# Minibinder substitutions against a VapC family toxin

The target was a type II toxin-antitoxin system VapC family toxin from Gemmatimonas sp.

Target sequence: MAPGSLHESQAHEQVWTVTRVVIDTGPLVALLNRRDRQHAWVREVLDAVEPPIFTCEAVVSEACFRLGRLDGGPDAALQLIASDVLKIDFRMLPETAAVEGLMRKFANVPMSLADACLVRMTELDA

Starting minibinder: MKKIYKFELNGRKIIYVTDIDFESPEEIKEKLKKIKEKENLTDSEIIFLLAKNAFVSVNLPSGSEIISLPR

The predicted pose of the binder on its target:
């Protein structure tokens, strides 16, 4: 519970328009695992979004690994792709140099391969 | 427990979901601006760093939104 922190005002013009959603590993895992502490928050956010949701193969690989301890977890991730709810629109091969550069720049954070691919996706959207 | 901050950063609409208590969205924007300037980061890079620390929903100039959770 947020202790008395109501930053949303009485203004009725607070609708956010979103045309394309890119999802990271954490929210994808949370979406597919009802017992995830963030499941309710991710569901609420994504309920306002029309499919497809976009990502990259590196994110899907990470999500499948994390979901592997859940019966049918990896299958659920793949079914989102098969049903066109989740769409992969990133090709790593032509972006390899940029992805490598990002990972080197943020090695201290660190930046995983999935992180770098997502950052590169947002750079290409510009 | 969860606090939601909505603000714009360089024309991008951000929905920042966090347990962290800020006085206002302006405080968040100022802190991000200082980090961006100090580290000479692009907008995509600052969004990545924000996502590392909290659940983030960020609109991009293309109309895309990134949804991430803290690692």
């Amino acid at each position: 519970m947020a202790p008395g922190s109501l930053h949303e005002s009485q203004a009725h013009e607070q609708v956010w328009t979103v045309t394309r959603v890119v999802i990271d590993t954490g929210p994808l895992v949370a979406l597919l695992n009802r017992r995830d502490r963030q499941h309710a928050w991710v569901r609420e956010v994504l309920d306002a979004v029309e499919p497809p949701i976009f990502t990259c193969e590196a994110v899907v690989s990470e999500a499948c690994f994390r979901l592997g301890r859940l019966d049918g977890g990896p299958d659920a991730a793949l079914q989102l792709i098969a049903s066109d709810v989740l769409k992969i629109d990133f090709r790593m091969l032509p972006e390899t140099a940029a992805v490598e550069g990002l990972m080197r720049k943020f090695a201290n954070v660190p930046m995983s391969l999935a992180d770098a691919c997502l950052v590169r996706m947002t750079e290409l959207d510009a | 427990m969860k606090k939601i901050y909505k603000f714009e950063l360089n024309g991008r609409k951000i929905i920042y979901v966090t347990d962290i208590d800020f006085e206002s969205p302006e405080e968040i924007k100022e802190k991000l601006k200082k980090i961006k300037e100090k580290e000479n980061l692009t907008d995509s890079e600052i969004i990545f760093l924000l996502a590392k620390n909290a659940f983030v929903s960020v609109n991009l100039p293309s109309g895309s939104e990134i949804i991430s959770l803290p690692r």

All structures and outcomes here are model-based predictions that have not been tested experimentally.

## The surface around target Trp41

The first design changed binder Asn59 to Gln and Leu69 to Phe. In comparison to the starting design, it showed a large gain in predicted affinity. In the loop after strand 4, Leu69 had rested against target Gly26, Pro27 and Gln38. The larger ring kept these contacts and reached Trp41 and Val42, plausibly covering more hydrophobic surface. Gln59, on strand 3, only grazed the target, as Asn had. The pose also shifted, so neither substitution could be credited alone. Both were carried forward as the working design.

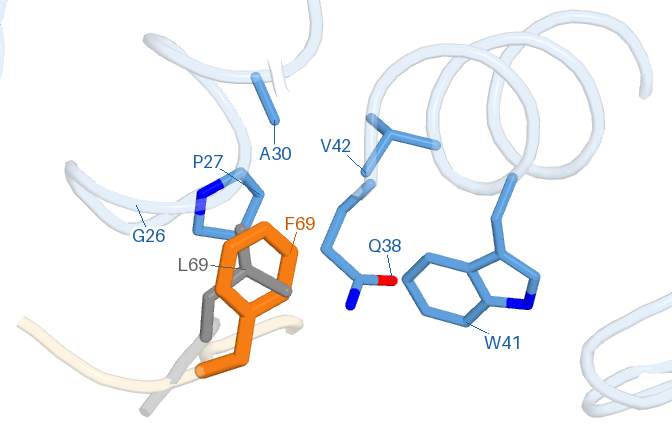
Leu69 to Phe beside target Pro27, Trp41 and Val42, with the old side chain gray, the new one orange and target residues blue. The close-ups each come from a single predicted structure, whose polar contacts are dashed; the text goes by what most predictions agree on, which may be fewer bonds.

The next design changed Phe55 to Tyr on binder strand 3. In simulations of the complex, it was predicted to bind less favorably than the working design. Phe had touched target Leu6 and Trp41, whereas Tyr touched only Trp41. The added hydroxyl found no hydrogen-bond partner on the target and may have suited this nonpolar spot poorly.

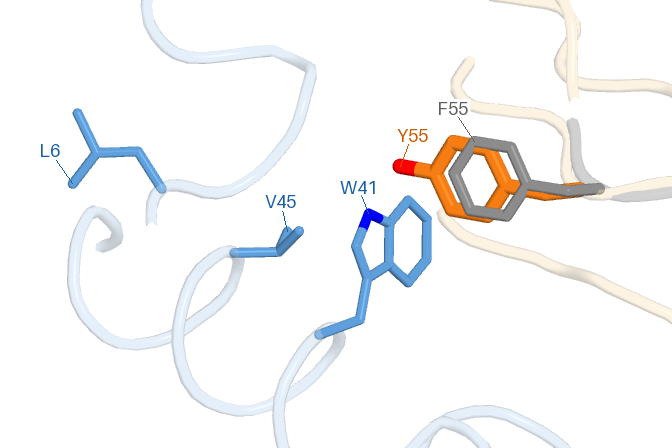
Phe55 to Tyr near target Leu6, Trp41 and Val45.

Phe55 to Tyr was then paired with Leu49 to Phe on binder helix 2. Relative to the working design, the pair made the predicted interaction much weaker. Tyr55 again missed target Leu6, while Phe49 kept target Phe106 but lost Val109. Binder Lys52 also lost its hydrogen bond to the backbone of target Pro110. The drop exceeded that for Tyr55 alone, suggesting that a ring at 49 disturbed the seating of the helix.

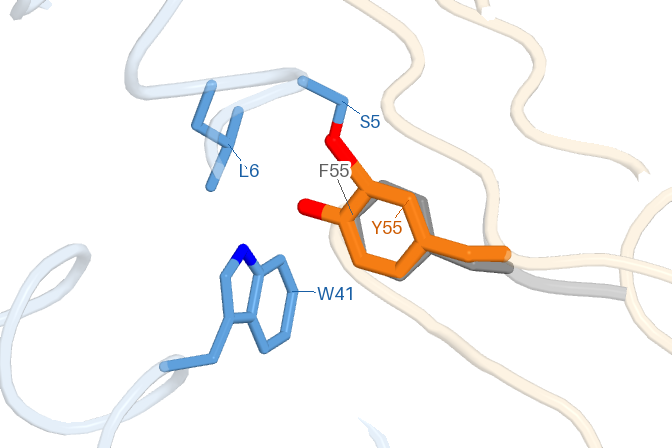
Phe55 to Tyr near target Ser5, Leu6 and Trp41.

## Binder helix 2 and its neighboring loop

Changing Glu45 to Gln on helix 2 gave a worse predicted result than the working design. Glu45 had formed a salt bridge with target Lys105, while also lying near the negatively charged Glu123. Gln kept the contacts with target Leu102 and Phe106 but offered Lys105 only a neutral hydrogen bond. The attraction to Lys105 apparently outweighed any repulsion from Glu123.

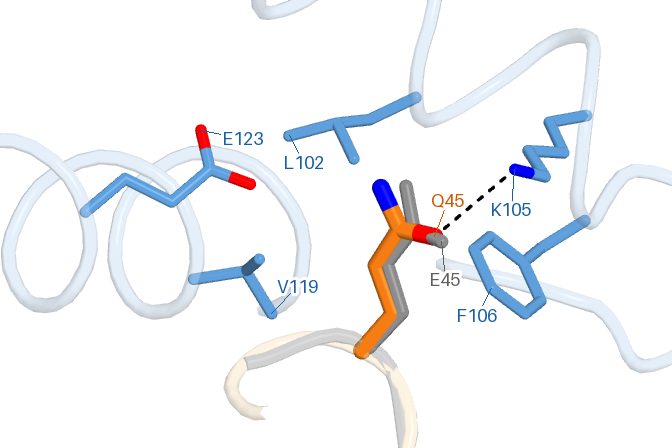
Glu45 to Gln among target Leu102, Lys105, Phe106 and Glu123.

With Asn40 changed to Ala, predicted affinity was neither appreciably gained nor lost. This binder loop residue hydrogen-bonded to target Lys105 through its backbone, which Ala did equally well. The working design kept Asn.

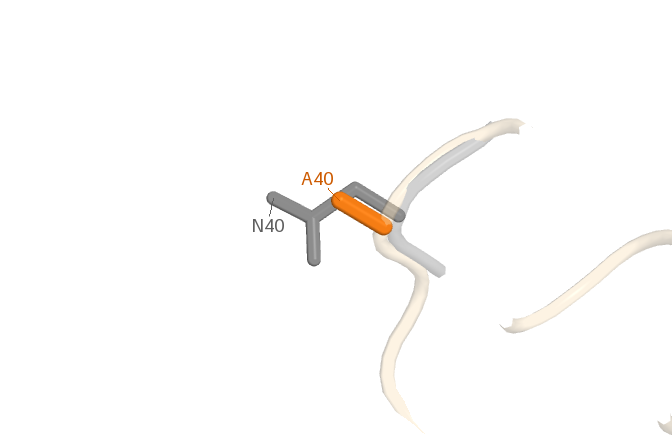
Asn40 to Ala, with no target residue close enough to be drawn.

The binder carrying Phe48 to Met and Phe55 to Trp showed a large loss of predicted affinity in comparison to the working design. From helix 2, Phe48 had spanned target Phe106, Val109, Met111, Asp115 and Val119. Met kept Asp115 and Val119 and added Leu118, but let go of the rest, as might be expected of a narrow chain replacing a broad ring. Trp55 retained target Trp41 but lost Leu6, so either substitution could have contributed.

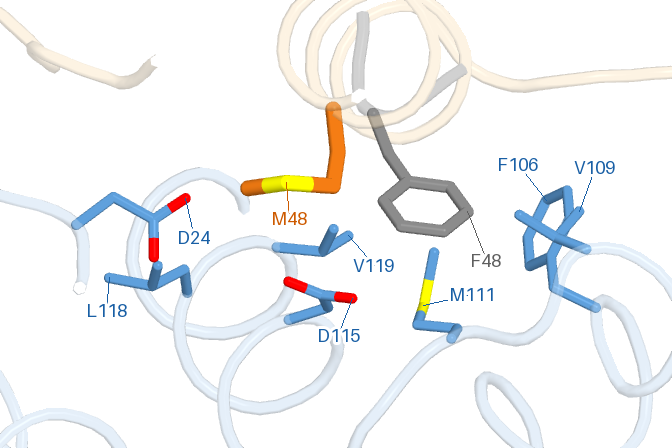
Phe48 to Met among target Phe106, Val109, Met111, Leu118 and Val119.

The design with Phe48 to Tyr and Ser64 to Ala was predicted to bind less favorably than the working design. Tyr48 preserved most of the ring's contacts, but both it and binder Leu49 lost target Val109, and binder Lys52 lost its bond to Pro110. On strand 4, Ala64 lacked the hydroxyl that had hydrogen-bonded to target Arg20 and Asp125. The two effects could not be separated.

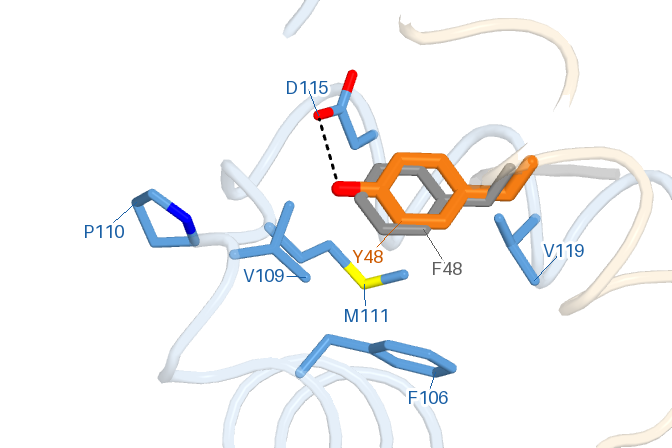
Phe48 to Tyr near target Phe106, Val109, Pro110 and Met111.

Relative to the working design, Asn40 to Gln left the predicted interaction about as strong, and it was not adopted. The backbone bond to target Lys105 persisted. Together with the Ala result, this suggested that the side chain here mattered little.

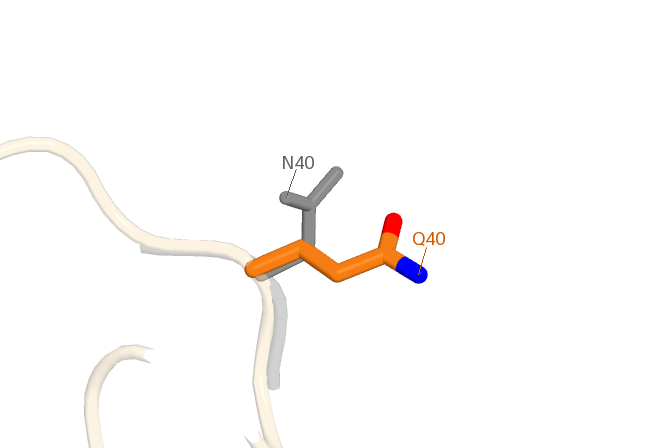
Asn40 to Gln, with no target residue near enough to be shown.

Combining Arg12 to Asn with Leu49 to Ala gave a far worse prediction than the working design. The variant could not be placed reliably on the target, so its contacts were unknown. Arg12, on binder strand 2, had only brushed target Ala126, whereas Leu49 had sat against Phe106 and Val109. Loss of that hydrophobic bulk was the likelier cause, though it was not isolated.

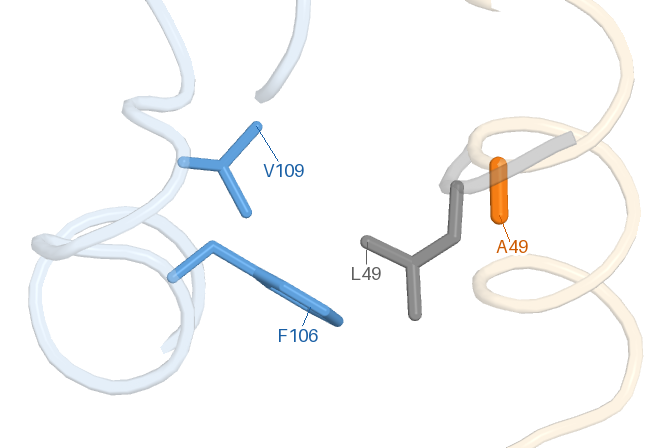
Leu49 to Ala beside target Phe106 and Val109.

## Target Asp125 and the paired strand

As a result of Leu60 to Phe and Ser62 to Ala, much predicted affinity was lost against the working design. Leu60, on binder strand 3, had touched both target Thr122 and Asp125, but Phe retained only Thr122. In the following loop, Ala62 could not replace the hydrogen bond from Ser to Asp125. Both substitutions thus loosened the hold on the same acidic residue, which may explain the result.

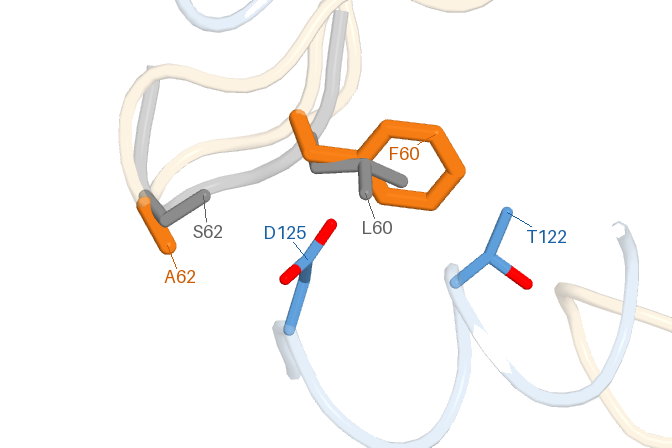
Leu60 to Phe and Ser62 to Ala near target Thr122 and Asp125.

In comparison to the working design, the binder carrying Val56 to Ile and Ser64 to Asp showed a large drop in predicted affinity. Position 56, on strand 3, had no consistent target contact before or after. Asp64 lost the hydrogen bonds to target Arg20 and Asp125, and binder Ser62 lost its bond to Asp125 too. Repulsion between the two aspartates was a plausible cause, although an effect of Ile56 on the binder's fold could not be excluded.

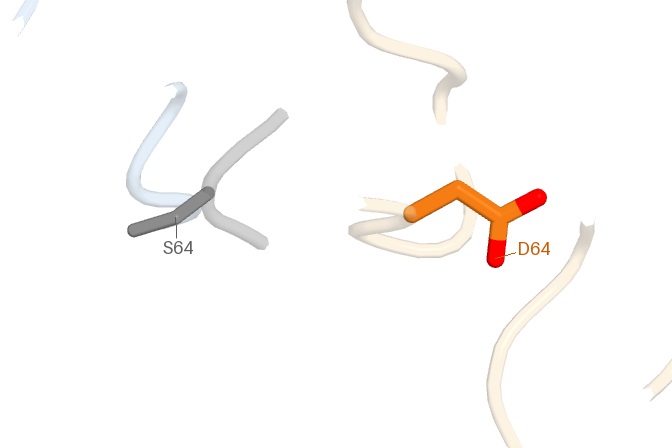
Ser64 to Asp, with the old binder laid onto the new pose and no target residue close enough to be drawn.

In simulations, the design with Phe48 to Met and Ile67 to Phe was predicted to bind far less favorably than the working design. Met48 again lost target Phe106 and Val109. On strand 4, Phe67 maintained the backbone hydrogen bonds to target Val22 and Asp24, but its ring gave up Val21 and reached Val42, Val45 and Leu46. These added contacts did not rescue the design, and the effect of Phe67 alone remained unknown.

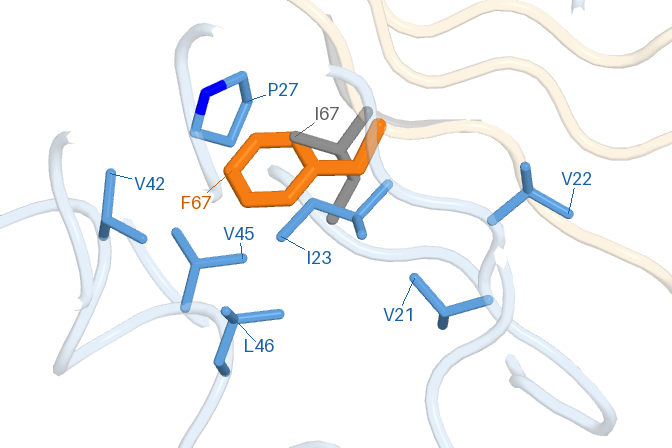
Ile67 to Phe among target Val21, Pro27, Val42, Val45 and Leu46.

Relative to the working design, Ser64 to His made the predicted interaction weaker. His lay against target Arg20 and Val22 but did not reproduce the hydrogen bonds to Arg20 and Asp125. Ala and Asp had lost these too, and this single substitution supported the inference that a small hydroxyl fitted best between the two charged residues.

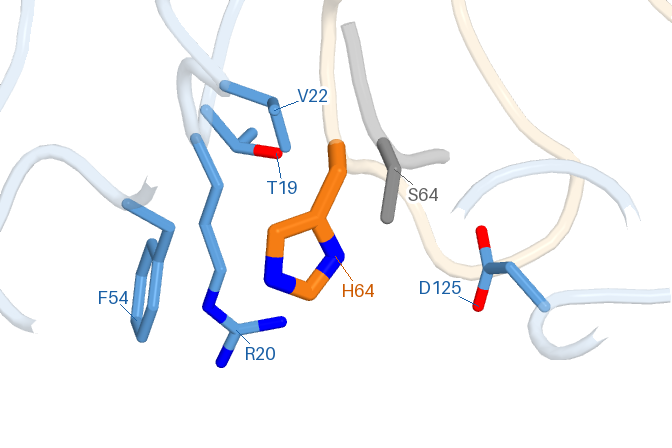
Ser64 to His near target Arg20, Val22 and Asp125.

## Binder helix 2 beside target Thr122 and Phe106

Changing Ser44 to Ala gave a better predicted result than the working design. This helix 2 residue gave up a hydrogen bond to target Thr122 and made only light contact with Val119, Thr122 and Glu123. Elsewhere, binder Ile4 and Lys6 picked up contacts with target Glu13, Gln14 and Trp16. The local contacts did not explain the gain, though Ala generally favors helices and is cheaper to bury than Ser. This became the working design.

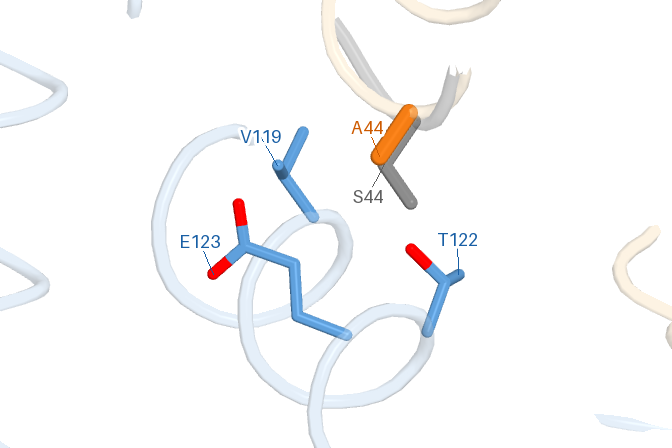
Ser44 to Ala near target Val119, Thr122 and Glu123.

With Leu41 changed to His and Leu49 to Ile, a great deal of predicted affinity was lost, and no dependable binding arrangement emerged. In the working design both leucines had touched target Phe106, Leu41 from the loop and Leu49 from helix 2. His is more polar than Leu, and Ile branches closer to the backbone, so either might have spoiled the fit.

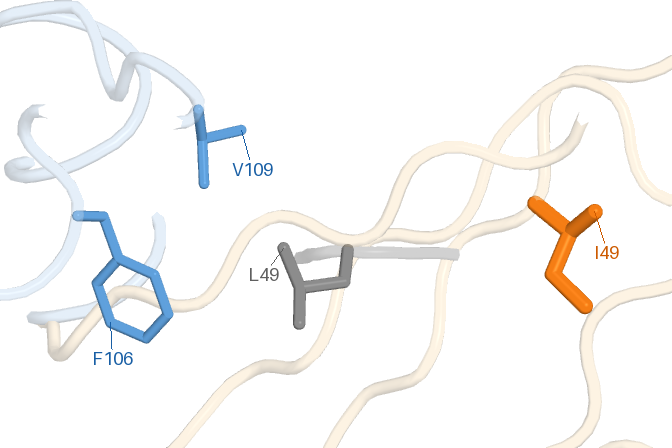
Leu49 to Ile beside target Phe106 and Val109, with the variant laid onto the earlier design's pose.

## Binder strands 3 and 4 and their flanks

The binder carrying Phe55 to Ile and Glu65 to Leu showed a gain in predicted affinity in comparison to the working design. Phe55 by then touched only target Trp41, and Ile added Gln38. On strand 4, Glu65 had reached toward target Val15, Trp16 and Thr17, hydrogen-bonding to the backbone of the latter two. Leu instead settled against Val18 and Val21, a natural match for an aliphatic side chain, and kept the backbone pairing with Arg20 and Val22. Binder Gln59 gained a bond to the Thr17 backbone, while the recent Ile4 and Lys6 contacts disappeared. Both substitutions entered the working design, their separate contributions unknown.

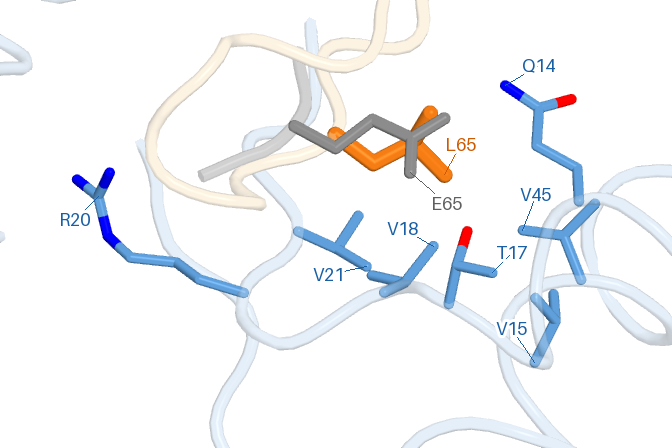
Glu65 to Leu near target Val15, Thr17, Val18 and Val21.

The Leu65 to Trp variant was predicted to bind far less favorably than the working design. Trp kept target Val18 but exchanged Val21 for Gln14. Its own backbone pairing survived, yet binder Gln59 and Gly63 lost hydrogen bonds to target Thr17 and Thr19. The bulky ring probably disturbed the neighboring stretch of the target.

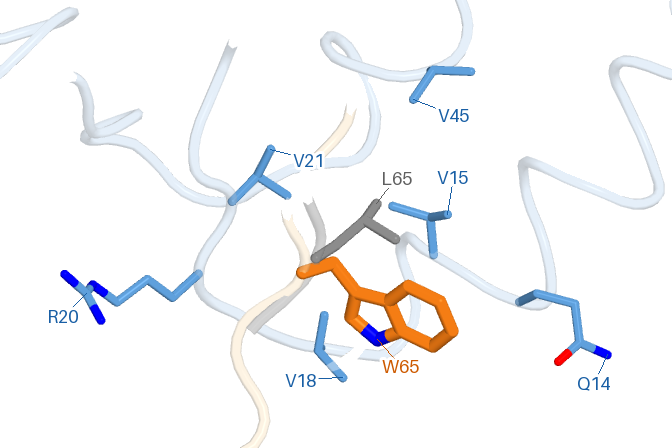
Leu65 to Trp near target Gln14, Val18 and Val21.

Relative to the working design, Phe48 to Asp with Phe69 to Leu made the predicted interaction much weaker. Asp48 lost target Phe106, Val109 and Met111 and put a negative charge beside Asp115. Leu69, the starting residue, no longer reached target Ala30 or Val42. Hydrophobic contact shrank at both sites, so the cost could not be assigned to just one.

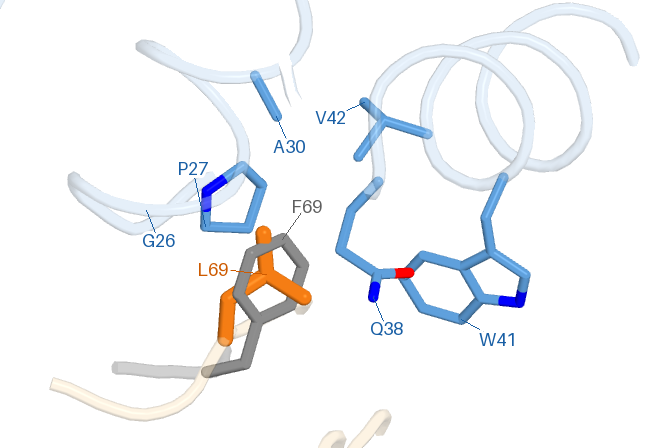
Phe69 to Leu among target Pro27, Ala30, Trp41 and Val42.

Combining Ser57 to Asn with Leu65 to Tyr gave a worse prediction than the working design. Position 57, on strand 3, made no lasting target contact in either form. Tyr65 kept target Val21 but lost Val18, and the same Gln59 and Gly63 hydrogen bonds vanished as with Trp. This again suggested that an aromatic ring fitted poorly here, although Asn57 may have contributed.

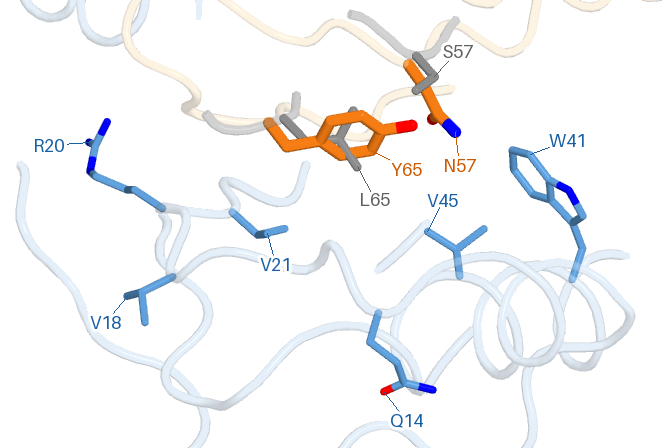
Leu65 to Tyr and Ser57 to Asn, with target Val18, Arg20, Val21 and Trp41.

## What the target wants from a binder

The best design overall carried Ser44 to Ala, Phe55 to Ile, Asn59 to Gln, Glu65 to Leu and Leu69 to Phe. It was predicted to bind far better than the start, with a confidently modelled interface.

Final sequence: MKKIYKFELNGRKIIYVTDIDFESPEEIKEKLKKIKEKENLTDAEIIFLLAKNAIVSVQLPSGSLIISFPR

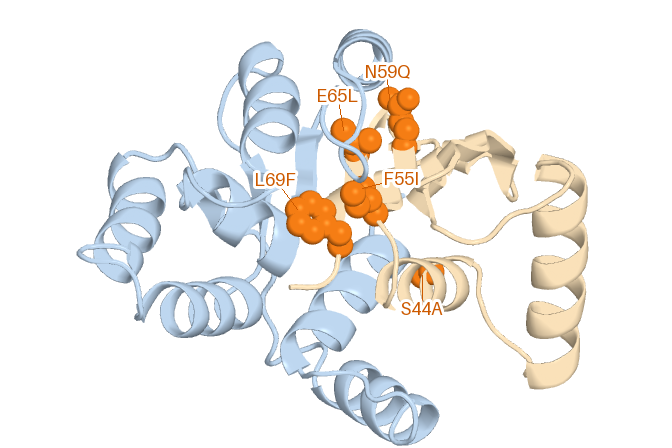
The final complex, with the target pale blue, the binder pale orange and side chains that differ from the start as orange spheres.

The predictions favored a binder whose strand 4 paired with the target backbone from Thr19 to Asp24, flanked by well-fitted hydrophobic side chains. Binder Leu65 and Ile67 covered target Val21 and its neighbors, while Ile55 and Phe69 met the Trp41 patch. On the other side, binder Leu41, Phe48 and Leu49 gathered around target Phe106, with small Ala44 and Leu60 against Thr122. Several of these preferences rested on paired substitutions and were correspondingly less certain.

Among polar residues, the predictions favored Glu45 opposite target Lys105 and serines at 62 and 64 beside target Asp125. Binder position 40 tolerated both replacements tried. The predictions disfavored aromatic rings at 65, Tyr at 55, and designs that replaced Phe48 or Leu49 or placed an acid near target Asp115 or Asp125. Extra salt bridges from binder Lys52 or Arg71 appeared repeatedly in designs predicted to bind worse, and did not make up for lost hydrophobic fit or hydrogen bonds.